Nanobody variants against a bacterial DUF7662 domain

The target was a bacterial DUF7662 domain-containing protein.

Target sequence: MSKYDPLREWLANAPVHSGEETLSFSQIEILLGFSLPASATHHRAWWANPSSDGYHPYAQSWLVAGWQVDTVDQSQQWVRFRRRKKTQ

Starting nanobody, numbered sequentially along the chain: QVQLVESGGGLVQAGGSLRLSCAASGLTVSEAVLGWFRQAPGKEREFVAAIRSDDSTNYADSVKGRFTISRDNSKNTQYLQMNSLKPEDTAVYYCAAVNLNIRSRSLSNLYWGQGTQVTVSS

The two are predicted to dock like this:
């Protein structure tokens, strides 16, 4: 159980045909019920998609749901997620 | 169309109380995650409180024990009761809603009110 589970659930429940989901930072905060850390605004690495990094438990919220960060705009404060695809 | 209209802001002495209201139209509050944000002069907008459809609530640490978020589904309205107000609570307060209806999931699923000024004098 992670405090980031509401973001995982949002992405997991995305419509089947949706290949991307764009969320503002405020939308994420209201879903989570707490403020994102300053690193989310100031350090792009916070949004990285680590393959094996156990130090980024917040990234597990989107990676476990089958999504990855595609684009982040920290000045306008939004992030776009895309579904992860298996290598064909 | 979704509209959120705040009311209840104003000037109050430190230690006082205010109740903010946010009436919704075009969106059913029982089917949304509701919340409040605030922005003080020269500062970034910050999260204050949220209430979910199952009535679970979350608060910023700076307001815990002093602020209470609630909703009245029959009036399609959410509220923020603010007690023990301090000068550092001075800000424009914005109500917000995330529509959970899957047919409209996008950036436009987050709706904002116009903001209401709260000023706490020492």
């Amino acid at each position: 159980m992670s405090k980031y589970d509401p973001l995982r659930e949002w992405l997991a429940n995305a419509p089947v045909h949706s290949g991307e989901e764009t969320l503002s930072f405020s939308q994420i905060e209201i879903l989570l019920g707490f403020s994102l850390p300053a690193s989310a605004t100031h350090h792009r690495a916070w949004w990285a998609n680590p393959s094996s990094d156990g130090y980024h438990p917040y990234a597990q919220s989107w990676l476990v749901a089958g999504w990855q960060v595609d684009t982040v705009d920290q000045s306008q404060q939004w992030v776009r997620f895309r579904r992860r695809k298996k290598t064909q | 169309q979704v509209q959120l209209v705040e009311s209840g802001g104003g000037l109050v002495q430190a230690g006082g109380s205010l109740r903010l209201s946010c009436a919704a139209s075009g969106l059913t509050v029982s089917e949304a995650v509701l919340g409040w944000f605030r922005q003080a002069p020269g500062k970034e907008r910050e999260f204050v409180a949220a209430i979910r459809s199952d009535d679970s609530t979350n608060y910023a640490d700076s307001v815990k024990g002093r602020f209470t978020i609630s909703r009245d589904n029959s009036k399609n309205t959410q509220y923020l009761q603010m007690n023990s107000l301090k000068p550092e609570d001075t800000a424009v307060y914005y109500c917000a809603a995330v529509n959970l209806n899957i047919r409209s999931r996008s950036l436009s699923n987050l709706y904002w009110g116009q903001g209401t000024q709260v000023t706490v004098s020492s």

All structures and binding outcomes here were computed, not measured.

The first variant was N58H/V98Y/R105K. In CDR2, N58 lay against target G33. In CDR3, V98 touched target W10, Q27 and I30, while R105 met target A14 and W10, hydrogen-bonding to the latter's backbone. With these edits included, the binder was predicted to underperform its parent, the starting design. Y98 lost target Q27 and K105 had no stable contact, so the shorter lysine may have been a poor substitute for arginine's branched hydrogen-bonding tip.

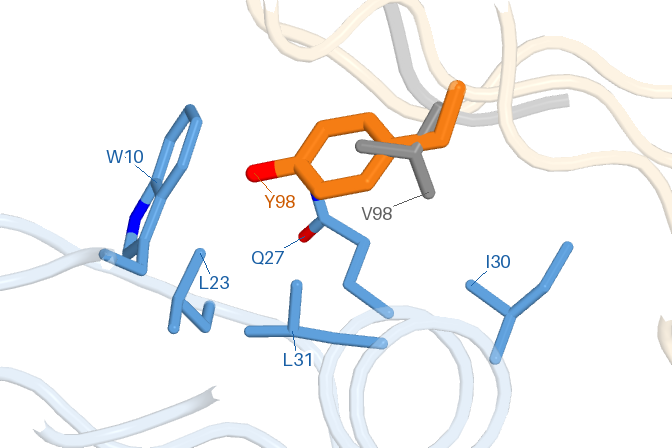
V98Y beside target W10, Q27, I30 and L31, with the old side chain gray, the new one orange and target residues blue. Dashes in these pictures mark polar contacts in a single prediction; only those that persist from model to model count as bonds in the text.

N58T/S106I/L110S changed N58 again, along with two CDR3 residues: S106, which grazed target T22 and Q27, and L110, which rested on target S26 and Q27. Versus the parent, predicted binding was far weaker. I106 found no partner and S110 only skimmed the surface. Losing leucine's bulk against the target helix probably outweighed a new salt bridge from binder R45 to target E29.

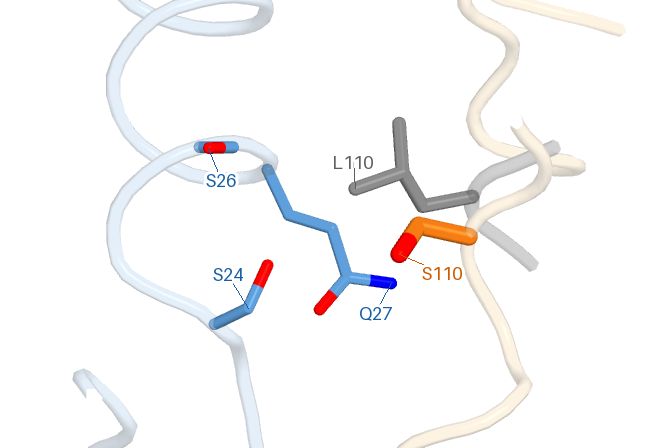
L110S with target S24, S26 and Q27.

L100S/L107F/L110I replaced three CDR3 leucines, which touched target W10, T22 through S24, and S26 and Q27, respectively. The variant performed worse than the parent in the prediction. S100 and F107 made no lasting contacts and I110 kept only target Q27, suggesting a general loss of packing.

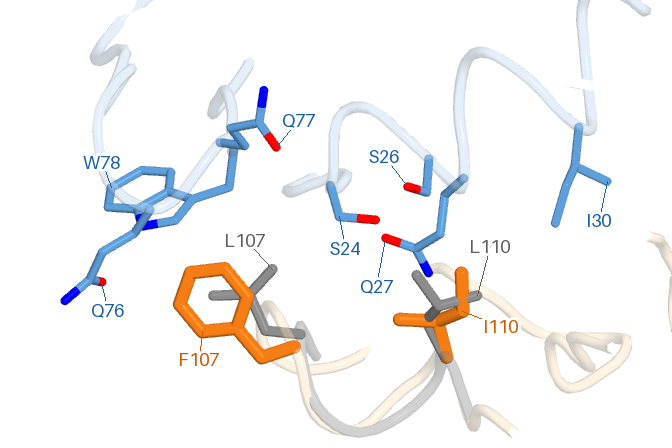
L107F/L110I near target S24, S26, Q27 and W78, with the old binder overlaid on the new pose.

Next came V33I/V98T/I102P/L107I. V33 in CDR1 sat on target I30, I102 in CDR3 brushed target N13 and P15, and V98 and L107 had their original contacts. The modelled interaction roughly matched the parent's, and the parent stayed. I33 added target L31 and P102 settled on target P15, but T98 kept only target I30 and I107 shifted to target W78. Gains and losses may have cancelled.

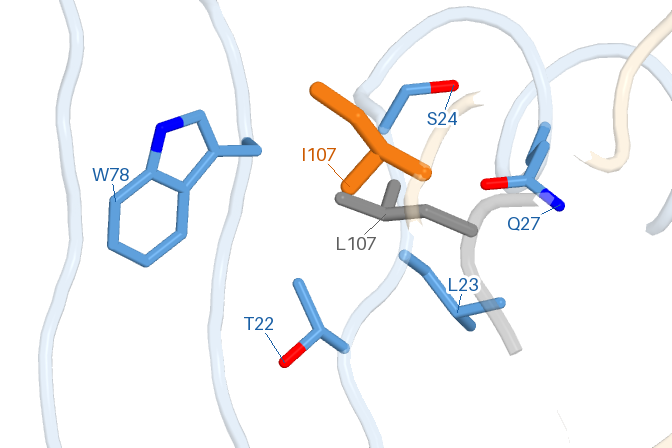
L107I with target T22, L23, S24 and W78.

R52Q/L107R altered R52 in CDR2, which hydrogen-bonded to the backbone of target L31 and L32, and L107 on the target's T22 strand. Predicted binding was enhanced, and this became the parent. The contacts did not explain why, since Q52 only grazed target I30 and L31, and R107 only T22.

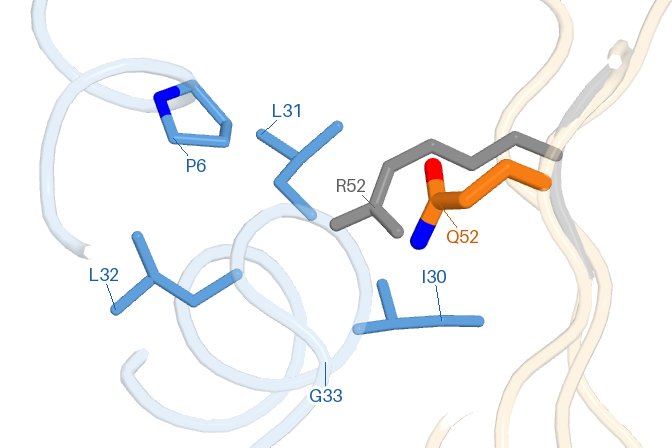
R52Q beside target I30, L31, L32 and G33.

In L34W/G35Y/A97F/R107Q, the first three residues (two in CDR1, one in CDR3) had lightly touched target I30, and R107 had brushed target T22. With this set, the binder was expected to fall far short of the parent. No reliable complex emerged. Three large aromatics may have crowded the nanobody's core and binding face.

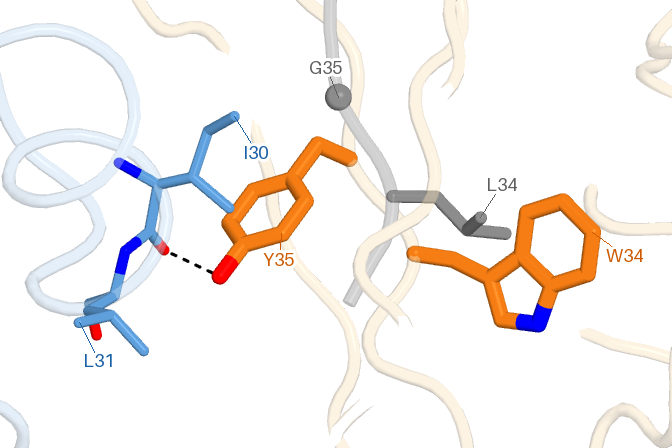
G35Y/L34W near target I30 and L31.

S104T/R107L/N109P stayed within CDR3, where S104 had no regular partner, R107 grazed target T22 and N109 leaned on target W10. Compared with the parent, it was computed to bind far more weakly. L107 now met target W10 and Q27 rather than its original strand, and P109 just reached Q27. Binder F37 lost target I30 and V98 lost target W10, so the loop had probably rearranged unfavorably.

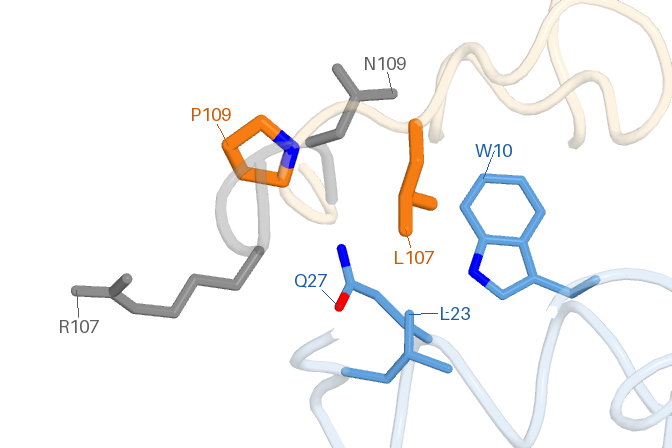
R107L/N109P with target W10, L23 and Q27, the old binder overlaid on the new pose.

For V98I/S104R/R105A, the parent had V98 on target W10, S104 free, and R105 on target W10 and P15. The variant did better in the prediction and was carried forward. I98 reached target W10, Q27, I30 and L31, its extra carbon plausibly filling this largely hydrophobic patch. R104 stayed free, A105 made a backbone-to-backbone hydrogen bond with target T22, and Q52 gained a bond to the target I30 backbone. No edit could be credited alone.

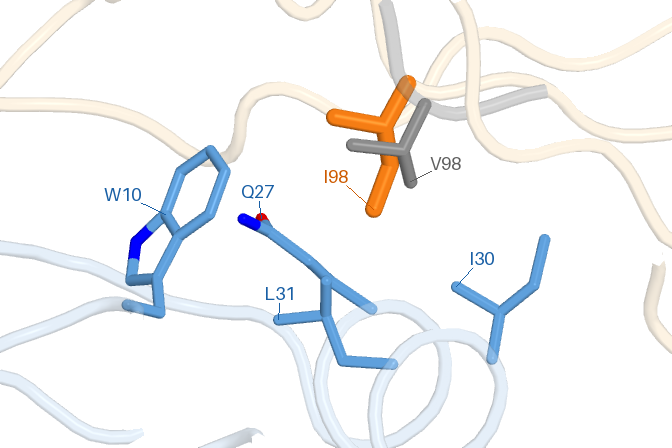
V98I among target W10, Q27, I30 and L31.

N58G/N101A/S106G/N109P followed. N58 touched target G33, N101 in CDR3 had no steady partner, S106 skimmed target E20 and T22, and N109 touched target W10 while its backbone bonded to target Q27. The modelled interaction was stronger than the parent's, making this the new parent. G58, A101 and P109 touched little or nothing, but the G106 backbone hydrogen-bonded to target S18, E21 and T22, and binder Y59 paired with the target G33 backbone. The glycines probably let the main chain approach more closely. N109P had also appeared in a much weaker variant, so it did not decide the outcome by itself.

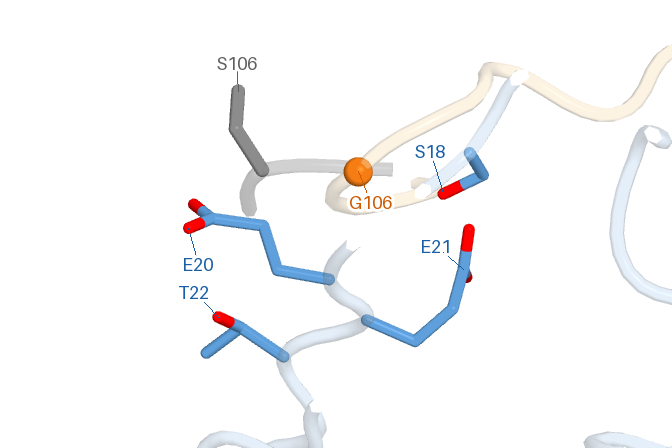
S106G with target S18, E20, E21 and T22.

L34V/G58S/R103K/L110V changed L34 and G58, in light contact with target I30 and G33, and L110, on target S26, Q27 and I30. It also changed R103 in CDR3, which lay across target W10, A14 and P15, bonded to the W10 backbone and formed a salt bridge with target E21. Predicted binding was greatly diminished. K103 merely brushed target N13, V110 kept only target Q27, and the hydrogen bonds from binder Q52 and Y59 vanished. Positive charge alone seemed insufficient at 103.

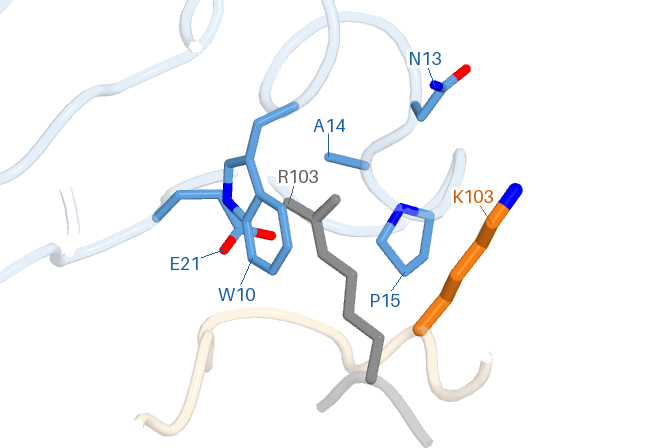
R103K with target W10, N13, A14, P15 and E21.

L34V/G35I/L100M/R103H combined another replacement of R103 with edits where the binder grazed target I30 (L34, G35) and W10 (L100). With these included, it was predicted to trail the parent badly. The pose was too uncertain to read, though histidine would likely lack arginine's reach, and isoleucine may not have fitted at 35.

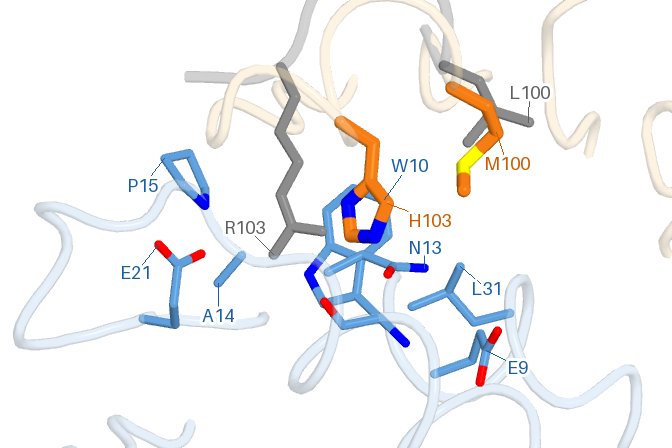
R103H/L100M near target W10, P15, E21 and L31, with the variant overlaid on the parent's pose.

G58D/R103L/G106S replaced G58 beside target G33, the salt-bridging R103, and G106 with its backbone bonds to target S18, E21 and T22. Relative to the parent, modelled binding was much weaker. L103 retained only target W10 and S106 lost steady contact. D58 touched target G33 but, as with S58, the binder's Y59 bond disappeared. Even small side chains may have obstructed the glycine sites.

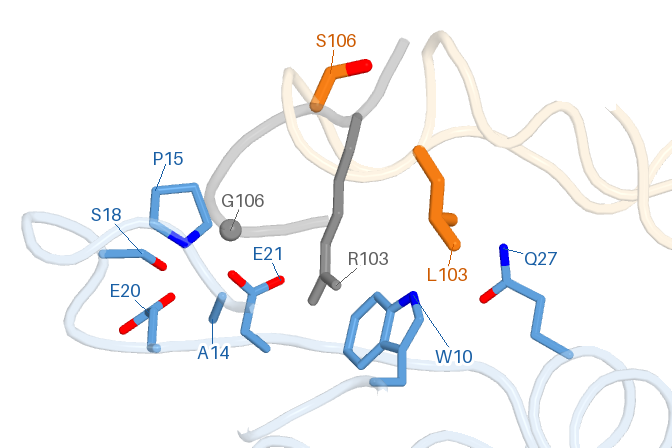
R103L/G106S with target W10, P15, S18 and E21.

Q52Y/R103F/G106Y/L110E edited Q52, bonded to the target I30 backbone, R103 and G106, both bonded to target E21, and L110 on the target helix. It fared far worse than the parent in the prediction. Y52 bonded to target I30 and G33, and E110 to target S24, but F103 moved toward target L23 and Q27, Y106 made no stable contact, and binder I98 lost target W10 and L31. The new bonds apparently could not offset the disturbed CDR3.

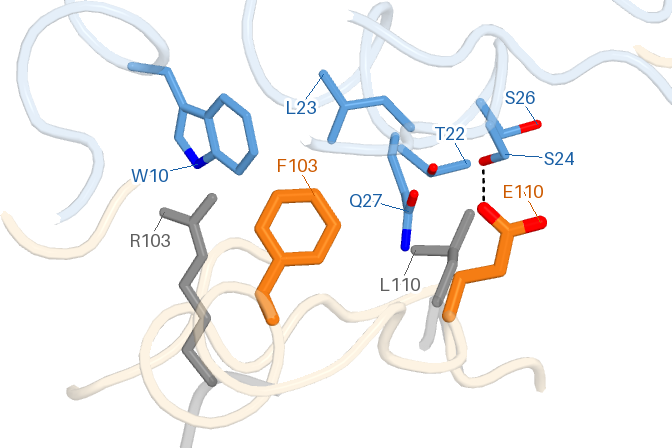
R103F/L110E with target W10, L23, S24 and Q27, the old binder overlaid on the new pose.

In G35D/I98P/G106P/S108T, G35 had grazed target I30, I98 had filled the hydrophobic patch, and G106 had bonded to the target strand. S108 in CDR3 had touched target W10 and bonded through its backbone to target Q27. The computed interaction was far weaker than the parent's, with no trustworthy pose. Proline lacks a backbone NH and restricts the chain, so two of them may have distorted CDR3.

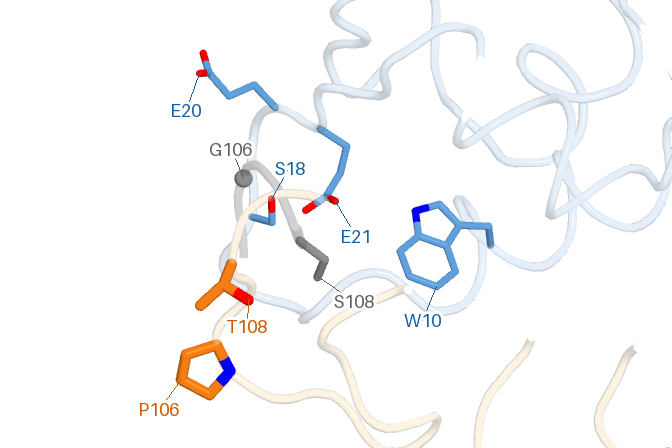
G106P/S108T near target W10, S18, E20 and E21, with the variant overlaid on the parent's pose.

R103V/R107E/S108T/P109A changed R103 on target W10 and E21, R107 on target T22, and S108 and P109 beside target Q27. Predicted binding dropped sharply. V103 kept only target P15, E107 lost contact, and T108 and A109 made only glancing contacts. The unedited G106 lost its bonds to target S18 and E21, perhaps because E107 was repelled by the acidic target E20 and E21, or because R103 no longer held the loop.

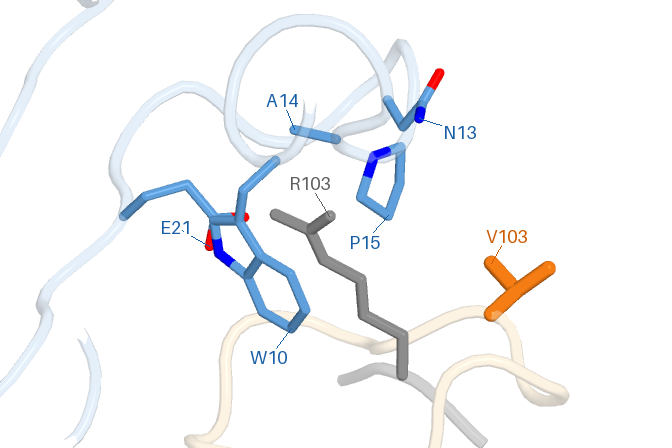
R103V with target W10, A14, P15 and E21.

G58S/G106P/R107I/S108L kept R103 but replaced residues touching target G33, the T22 strand, W10 and Q27. With these edits, the binder was expected to lag far behind the parent. P106 and I107 had no steady partners, L108 held target W10 without the Q27 bond, and binder Y59 again lost target G33. R103 was apparently not enough without the backbone bonds.

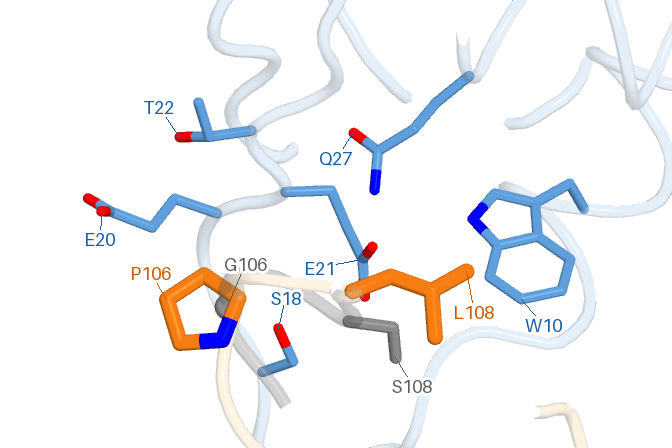
G106P/S108L with target W10, S18, E21, T22 and Q27.

R103Y/S108Y/L110F put aromatics in place of R103 and S108, both on target W10, and L110 on the target helix. Versus the parent, predicted binding was far weaker. F110 preserved leucine's contacts and Y103 hydrogen-bonded to target S18 and E21. However, the salt bridge and Y108's bond to target Q27 were missing, and binder I98 lost target W10. The tyrosines probably pushed the loop out of place.

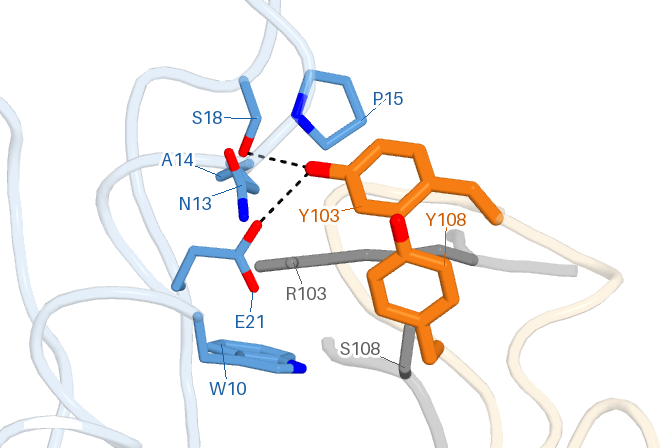
R103Y/S108Y with target W10, P15, S18 and E21.

The best design overall was therefore the parent established by N58G/N101A/S106G/N109P, which also carried R52Q/L107R and V98I/S104R/R105A. It had a confidently modelled interface and was predicted to bind far better than the start.

Final sequence: QVQLVESGGGLVQAGGSLRLSCAASGLTVSEAVLGWFRQAPGKEREFVAAIQSDDSTGYADSVKGRFTISRDNSKNTQYLQMNSLKPEDTAVYYCAAINLAIRRAGRSPLYWGQGTQVTVSS

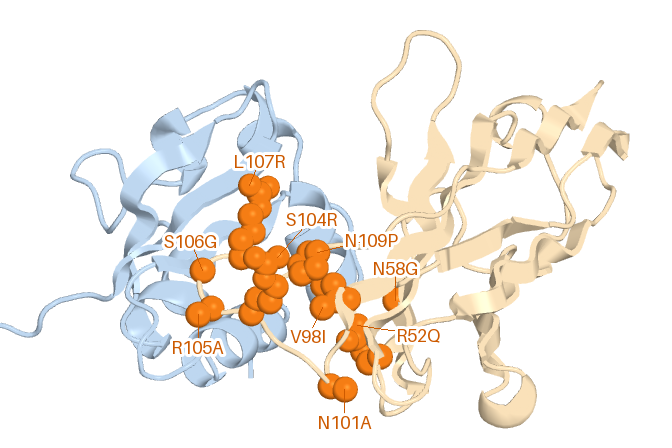
The final complex, with the target pale blue, the binder pale orange and side chains changed from the start as orange spheres.

Since edits always came in groups, the preferences at single positions are inferences. The predictions favor hydrophobic cover for the target helix around I30, supplied by binder V33, F37, F47, A50, L110 and W112, with a medium aliphatic like I98 reaching toward target W10 and L31. They favor arginine at binder 103, spanning target W10 and E21, and small residues at A105, G106 and S108, which seem to let the loop's backbone bond to the target. Glycine at binder 58 went with backbone pairing between Y59 and target G33, and Q52 and R107 were favored together for unclear reasons. They argue against replacing binder R103, adding side chains at 35 or 106, enlarging 108, or making 110 smaller or polar.